# Talking Through a Minibinder for a PadR N-terminal Domain Protein

The target was the transcription regulator PadR N-terminal domain-containing protein from Candidatus Campbellbacteria: MPIKNFLVLSILYSGQSKEVSEIYQILLLEYEIEISLSGLYVVINKMKKDKLIYSRYADGKKYVLTITQTGKEEFNETKKILEKVFSKIY

The starting binder, an 88-residue minibinder: LREEQLRLLREYGFTPSEQKMAFTLADAATILAREGDEDSARDLLDDFIRAYVPGDDERSRRFKRRLRELYERLMKIVREENARRRNQ

A model of the two together, with the target as the first chain:
Amino acid sequence: MPIKNFLVLSILYSGQSKEVSEIYQILLLEYEIEISLSGLYVVINKMKKDKLIYSRYADGKKYVLTITQTGKEEFNETKKILEKVFSKIY
Amino acid sequence: LREEQLRLLREYGFTPSEQKMAFTLADAATILAREGDEDSARDLLDDFIRAYVPGDDERSRRFKRRLRELYERLMKIVREENARRRNQ
């Protein structure tokens, strides 16, 4: 799983819906990841094609993203692999 | 291609508030099309318009029309670029 996919899934993991602008701000400010807004839209489009997230309108036609069950499962699988990696390094 | 994107943005007369979103769409769609995935680029255009230009008033219709025109011109440029790369 690409690292940016993993980070987007982490942001959406609770199941709370978020706008693209909110995800973008979290990536820049909390995770300190350098990504363009256009780059984020490309990542999101690919993640939608892979059914890791879905889009819907909410509250007056706001476009929001939500994690799928498949997205949660893939996040957890990747997290387990990373935990094994870090336990062997540290 | 970046210079073409910026020149076209100025040519189509987007307002300052529209320019960032138009550039974002143009750049994202171009990235997908350069990877050979114009279907995803078209889906992105449609999703973007639905998300950020939902109205039916004159301003919204003008913005949608200009975005679609910008998109089509950029896709023509990308198709020509892709054809040259295949021939190398």

Every structure and every effect on binding described here was computed; none was measured in a laboratory.

## S40→E

Note on S40→E: predicted binding went down. S40 sat in the binder's third helix, where it made only slight contact with the target's N45 and K49. The change swapped a small, neutral side chain for a longer, negatively charged one. With target lysines nearby, a glutamate might look natural here, but the model did not settle on a dependable placement for this variant. The contacts therefore can't tell us why it fell short. The working design kept its serine.

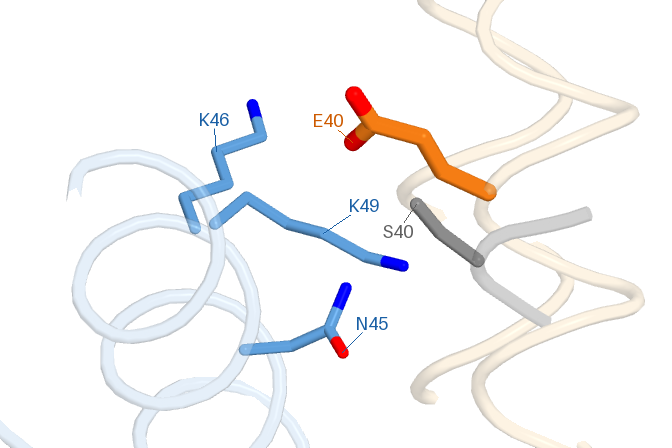
Close-up of S40→E near target residues N45, K46 and K49, with the old side chain in gray, the new one in orange and the target's residues in blue. Only one of the repeated predictions is pictured each time, with dashes for its possible hydrogen bonds; the description keeps to bonds found in a majority of the models.

## A28→V

I'd call A28→V a loser for binding the target, as far as the prediction goes. A28, in the binder's second helix, rested against the target's S38. Valine is also greasy but bulkier, and the extra size may have been hard to fit against that small serine. That is only an inference, because the variant's modelled placement was too uncertain to show which contacts survived. Alanine stayed in the working design.

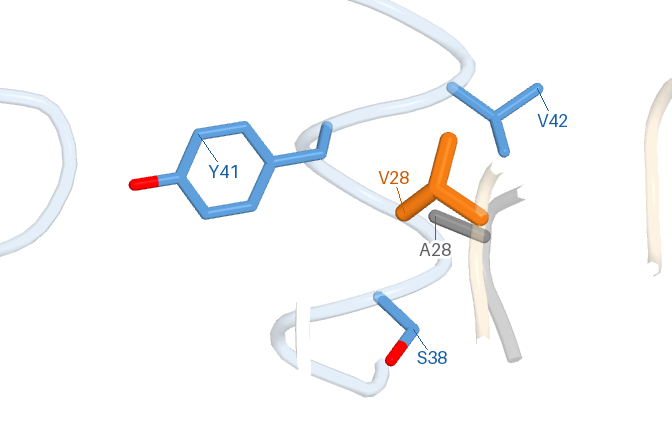
Close-up of A28→V with target residues S38, Y41 and V42.

## T24→M

If the binder takes on T24→M, its engagement with the target will likely be impaired. T24, one helical turn before A28, touched three target residues: L37, S38 and Y41. Methionine is longer, more flexible and lacks threonine's hydroxyl. Its added length may not have suited a spot that a compact side chain already filled, though the model gave no reliable placement to check that against. The working design was unchanged.

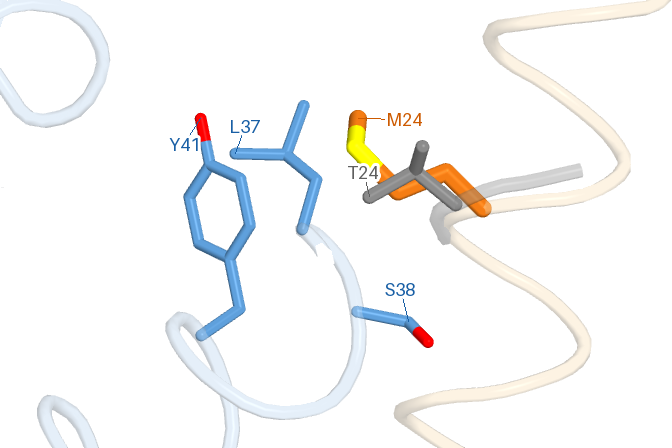
Close-up of T24→M with target residues L37, S38 and Y41.

## T24→V

Note on T24→V: predicted binding stayed put. Valine is close to threonine in size and shape, but has a methyl group where threonine has its hydroxyl. In the model, V24 still lay against the target's L37 and Y41, while the contact with S38 dropped out. The likely reading is that compact bulk mattered more here than the hydroxyl did. With no clear gain, the variant was not carried forward, and T24 remained.

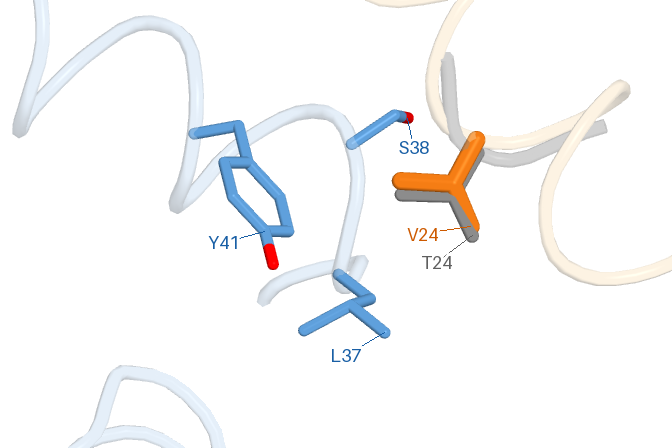
Close-up of T24→V with target residues L37, S38 and Y41.

## I31→E

I'd call I31→E a winner for binding the target, and by a large predicted margin. I31 was a greasy residue in the second helix, resting on the target's V42. E31 still touched V42, but brought a negative charge to a part of the target rich in lysines, which may be why it suited the site. No direct salt bridge from E31 appeared, so that remains an inference.

Other contacts shifted too. The binder's E18 gained a salt bridge with the target's K61, and M21 and L25 now reached Y41. In exchange, D27 lost its hydrogen bond and its contact with S38, and L44 let go of Y41. This variant became the new working design, so every later change was made with E31 in place.

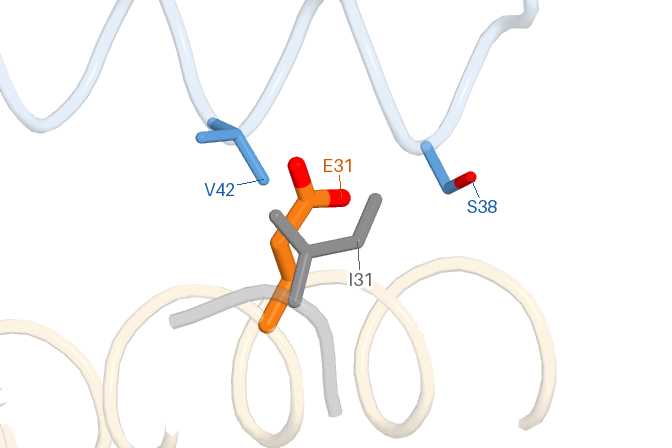
Close-up of I31→E with target residues S38 and V42.

## M21→F

If the binder takes on M21→F, its engagement with the target will likely be badly impaired. M21, in the second helix, touched the target's Y41 in the working design. Phenylalanine is also greasy, but its ring is rigid where methionine's chain is flexible. The modelled F21 still lay against Y41, so the listed contacts do not explain such a large predicted drop. A contact can persist on paper while the design as a whole fares much worse. Methionine stayed.

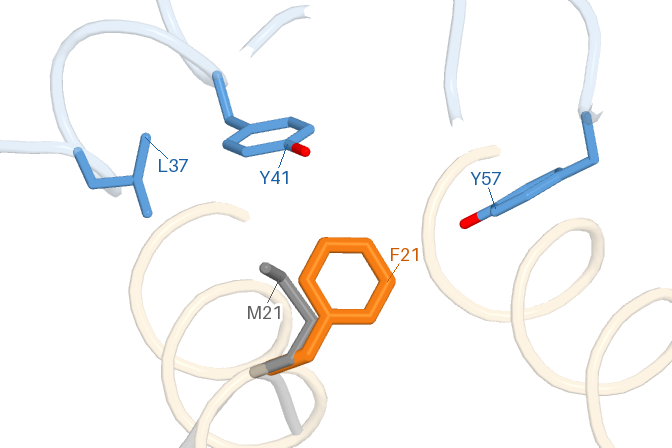
Close-up of M21→F with target residues L37, Y41 and Y57.

## L32→Q

Note on L32→Q: predicted binding went down. L32, next to the new glutamate, lay against the target's V42 and N45. Glutamine kept both contacts and even added a hydrogen bond to N45. Elsewhere, the binder's D37 lost its contact with K49.

So a new hydrogen bond did not bring a better prediction. One plausible reason is that polar glutamine is a poorer partner for greasy V42 than leucine is, and the hydrogen bond did not make up for it. The working design kept L32.

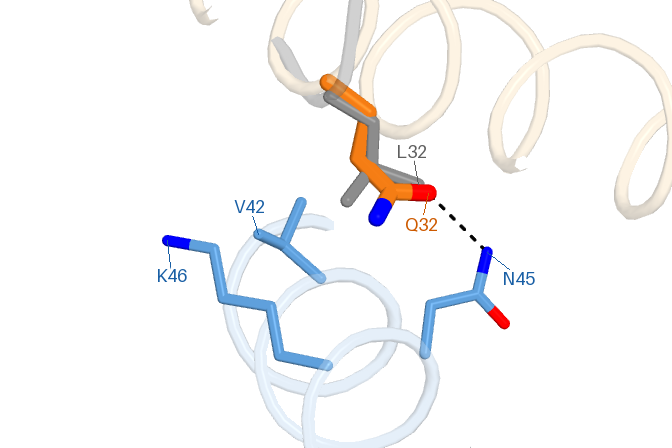
Close-up of L32→Q with target residues V42, N45 and K46.

## L25→M

I'd call L25→M neutral for binding the target, on the prediction. L25 touched the target's Y41, and M25 did the same. Both side chains are greasy, uncharged and similar in size, which probably explains why the exchange cost so little. Two contacts elsewhere did disappear, D37 with K49 and Y52 with Y57, yet the design ranked about level. Leucine was retained.

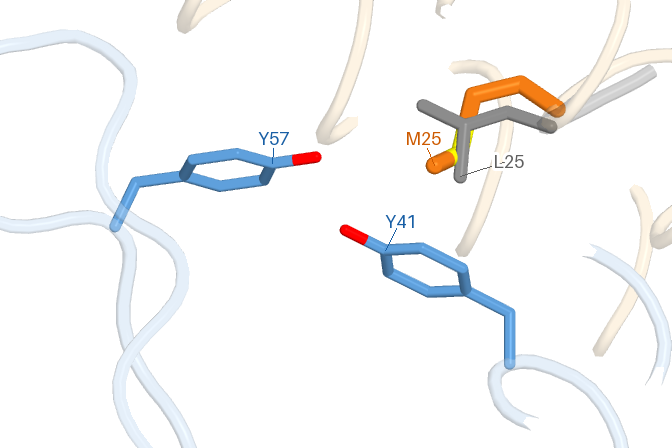
Close-up of L25→M with target residues Y41 and Y57.

## S40→R

If the binder takes on S40→R, its engagement with the target will likely be severely impaired. This was the serine that had already been tried as glutamate, still making only light contact with N45 and K49. Arginine is large and positively charged, and so is unlikely to be welcome beside target lysines.

Charge can't be the whole story, though, since the negatively charged E40 also did worse. Both replacements were much bigger than serine, so size may have counted as well. The model gave no trustworthy placement for R40, and serine stayed.

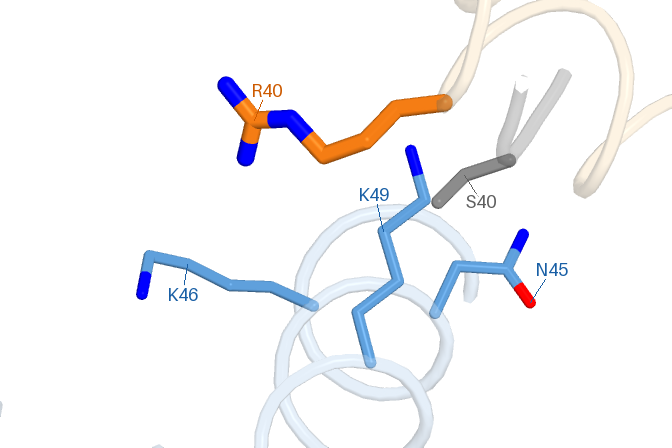
Close-up of S40→R with target residues N45, K46 and K49.

## Y52→E

Note on Y52→E: predicted binding went up. Y52, in the third helix, had been lying against the target's Y57 and K61. E52 instead touched Y41 and formed a hydrogen bond with it, which fits glutamate's ability to pair with a tyrosine's hydroxyl.

The whole binder also shifted on the target, so the gain can't be pinned on that one bond. S40 picked up a backbone hydrogen bond to N45 and another hydrogen bond to K49, and L44 regained Y41. Meanwhile, E18 lost its salt bridge with K61, and M21 and T24 lost Y41. The variant became the working design, now carrying both E31 and E52.

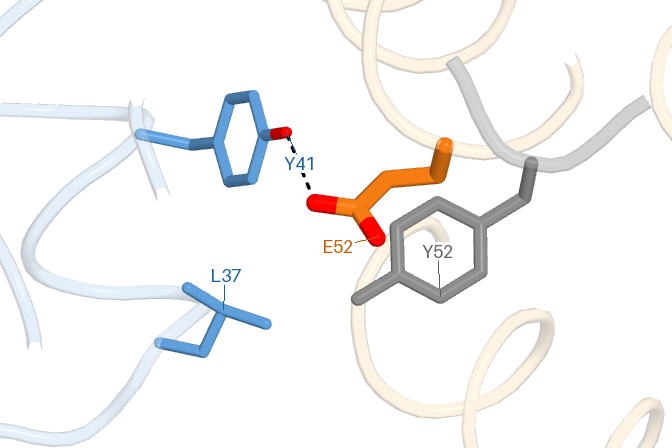
Close-up of Y52→E with target residues L37 and Y41, the old binder laid onto the new pose.

## D47→W

I'd call D47→W a loser for binding the target, with a large predicted drop. D47, in the third helix, was a busy residue: it formed a salt bridge with the target's K48, and both hydrogen-bonded to and lay against Y63. Tryptophan, big and aromatic, turned to V20, Y41 and I44 instead.

T24 regained Y41 and L32 reached K46, while L44 lost V42 and A51 lost Y41. The likeliest reason for the drop is the lost negative charge opposite K48, which new greasy contacts could not replace. D47 stayed.

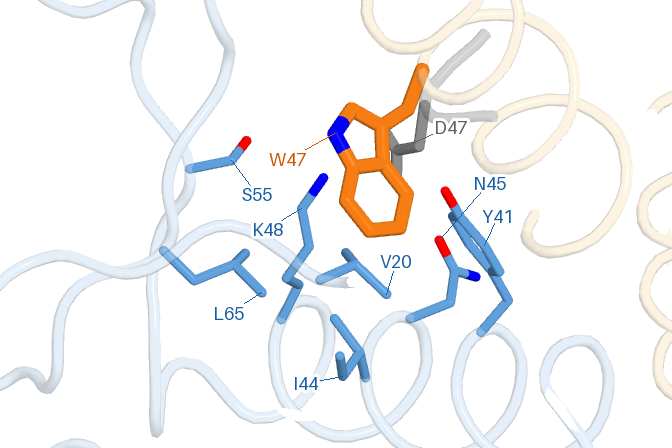
Close-up of D47→W with target residues V20, Y41, I44, N45, K48, S55 and L65.

## R50→A

If the binder takes on R50→A, its engagement with the target will likely be preserved. R50 lay against the target's Y63. Cut back to alanine, the position still touched Y63 and also met Y57. Arginine's length and positive charge therefore seem to have added little here, perhaps because its contact was with a tyrosine rather than an acidic partner. The working design kept R50, since the variant offered no clear advantage.

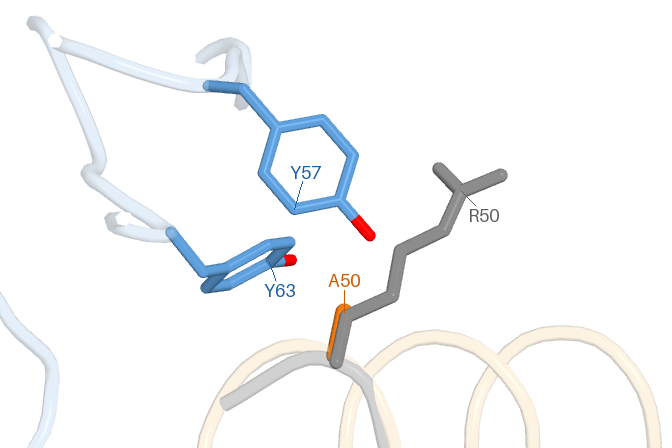
Close-up of R50→A with target residues Y57 and Y63.

## R10→K

Note on R10→K: predicted binding stayed put. R10 belonged to the binder's first helix and had no lasting contact with the target; neither did K10. The change also kept the positive charge. A like-for-like swap away from the interface would be expected to matter little, and that is how it came out. Arginine remained.

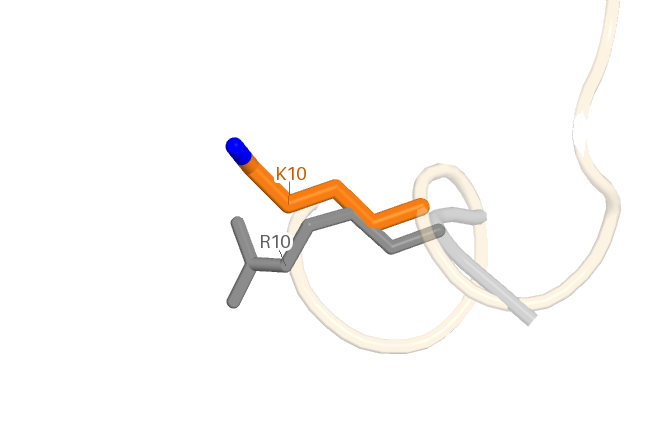
Close-up of R10→K, with no target residue near enough to be drawn.

## D39→E

I'd call D39→E neutral for binding the target, again as a prediction. D39 sat near the start of the third helix, right beside S40, yet had no steady contact with the target. Glutamate kept the negative charge on a slightly longer side chain and made no steady contact either. With the charge retained and no partner to lose, a level result is unsurprising. D39 stayed.

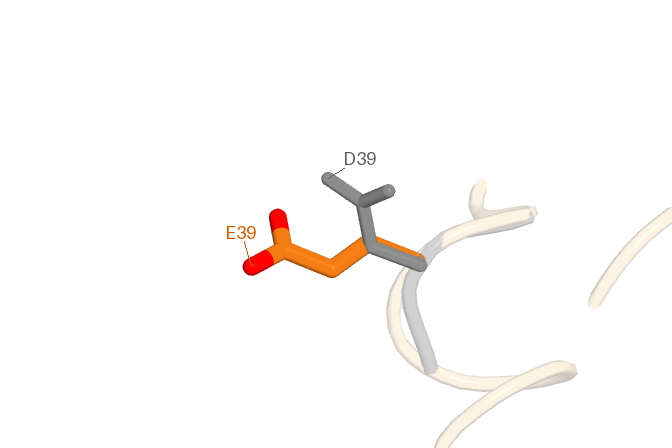
Close-up of D39→E, with no target residue near enough to be drawn.

## S40→D

If the binder takes on S40→D, its engagement with the target will likely be impaired. By now S40 had a clearer role, with a backbone hydrogen bond to N45 and a hydrogen bond to K49. Aspartate kept the backbone bond and exchanged the other for a salt bridge with K49.

On paper that looks like a fair trade, or even a better one, so the contacts do not account for the lower ranking. What can be said is that glutamate, arginine and aspartate all fared worse than serine at this position. The serine was kept.

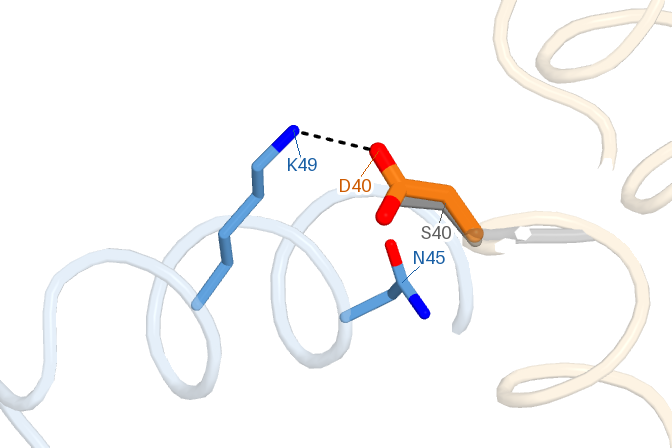
Close-up of S40→D with target residues N45 and K49.

## A51→G

Note on A51→G: predicted binding went down, and by a lot. A51, in the third helix, nestled against the target's Y41 and Y63. Glycine has no side chain beyond a hydrogen; it lost Y41 and only grazed Y63. Nearby, R50 picked up Y57 and D56 formed a salt bridge with K61, but these gains did not rescue the prediction. The missing methyl group probably left too little to fill the space beside the two tyrosines. Alanine stayed.

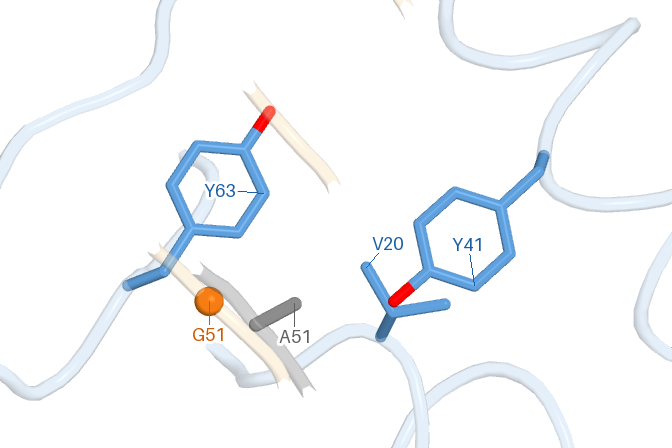
Close-up of A51→G with target residues V20, Y41 and Y63.

## T24→V, in the Shifted Pose

I'd call T24→V neutral for binding the target, just as it was predicted to be before the binder moved. In the current pose, T24 touched L37 and S38, and V24 touched the same pair. The similar size of the two side chains remains the simplest explanation, with the hydroxyl apparently dispensable. Threonine was kept.

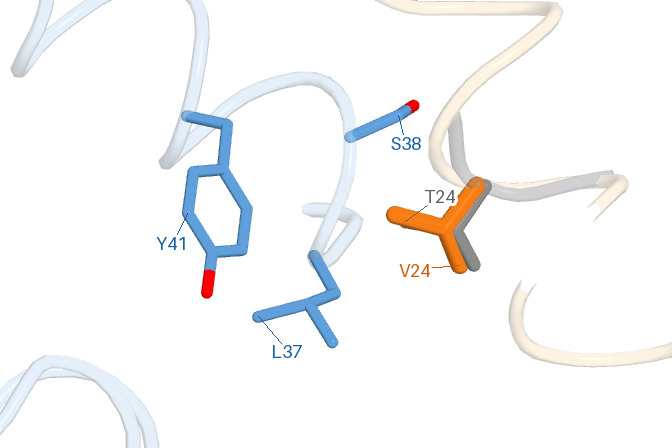
Close-up of T24→V in the later working design, with target residues L37, S38 and Y41.

## A51→V

If the binder takes on A51→V, its engagement with the target will likely be strongly impaired. Here the side chain grew instead of shrinking. V51 held on to Y63 but lost Y41, while R50 gained Y57. Glycine had also cost the Y41 contact, so the space seems to suit a side chain of alanine's size, with little tolerance either way. A51 remained in the working design.

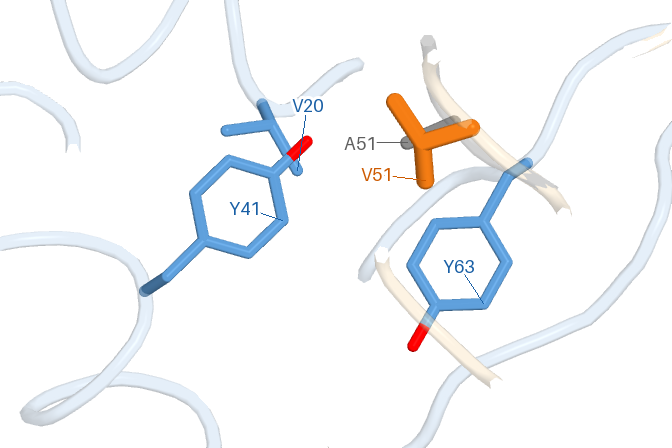
Close-up of A51→V with target residues V20, Y41 and Y63.

## P54→I

Note on P54→I: predicted binding went down. P54 sat in the loop after the third helix, with only glancing contact with the target's Y57 and K61. Isoleucine, though greasy and larger, made no steady contact at all. Losing such a light touch may have contributed, but it is thin evidence for the whole effect. Proline stayed.

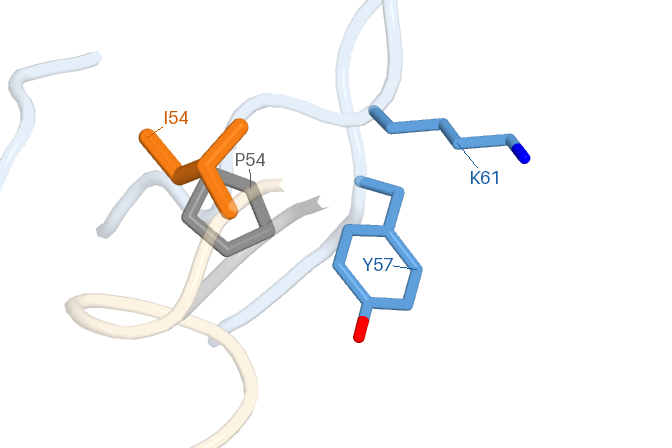
Close-up of P54→I with target residues Y57 and K61.

## The Design That Came Out on Top

The best-ranked design was the starting binder with two changes, I31→E and Y52→E, and it was predicted to bind far better than the start. Its sequence: LREEQLRLLREYGFTPSEQKMAFTLADAATELAREGDEDSARDLLDDFIRAEVPGDDERSRRFKRRLRELYERLMKIVREENARRRNQ

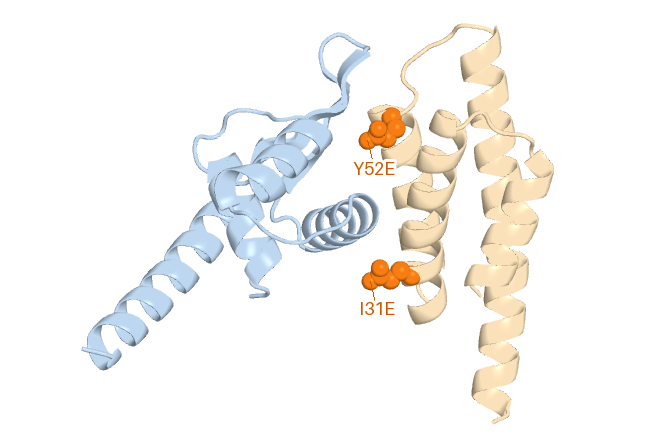
The whole final complex, with the target in pale blue, the binder in pale orange and the side chains that differ from the start shown as orange spheres.

## What This Target Wants from a Binder

The predictions favored a binder that lays its second and third helices across the target's Y41 and Y63 and its lysine-bearing helix, with acidic side chains in chosen places. D47 carried much of this, facing K48 and Y63, and should stay acidic; tryptophan there was heavily penalized. E35 formed a salt bridge with K46 throughout the starting and final designs, but it was never varied, so its importance is untested. Glutamate was favored over isoleucine at position 31 and over tyrosine at position 52, though contacts elsewhere moved both times, so the local reasons remain tentative.

Acid was not welcome everywhere. Position 40 favored a small, neutral serine, and either charge did worse there.

Size was the other theme. Position 51 called for alanine, since both glycine and valine were predicted to be far worse beside Y41 and Y63. Position 28 also favored alanine over valine. Position 24 accepted compact threonine or valine, but not the longer methionine.

Among the greasy positions, 32 favored leucine over glutamine despite the latter's extra hydrogen bond, 21 favored methionine over phenylalanine, and 25 took leucine or methionine equally well. Arginine at 50 could be trimmed to alanine without a predicted penalty, and proline at 54 was better left alone.

So the predictions favor keeping acids where they face lysines or Y41, keeping side chains small where the helices sit close, and not trusting a new contact by itself: several variants gained one and still ranked lower.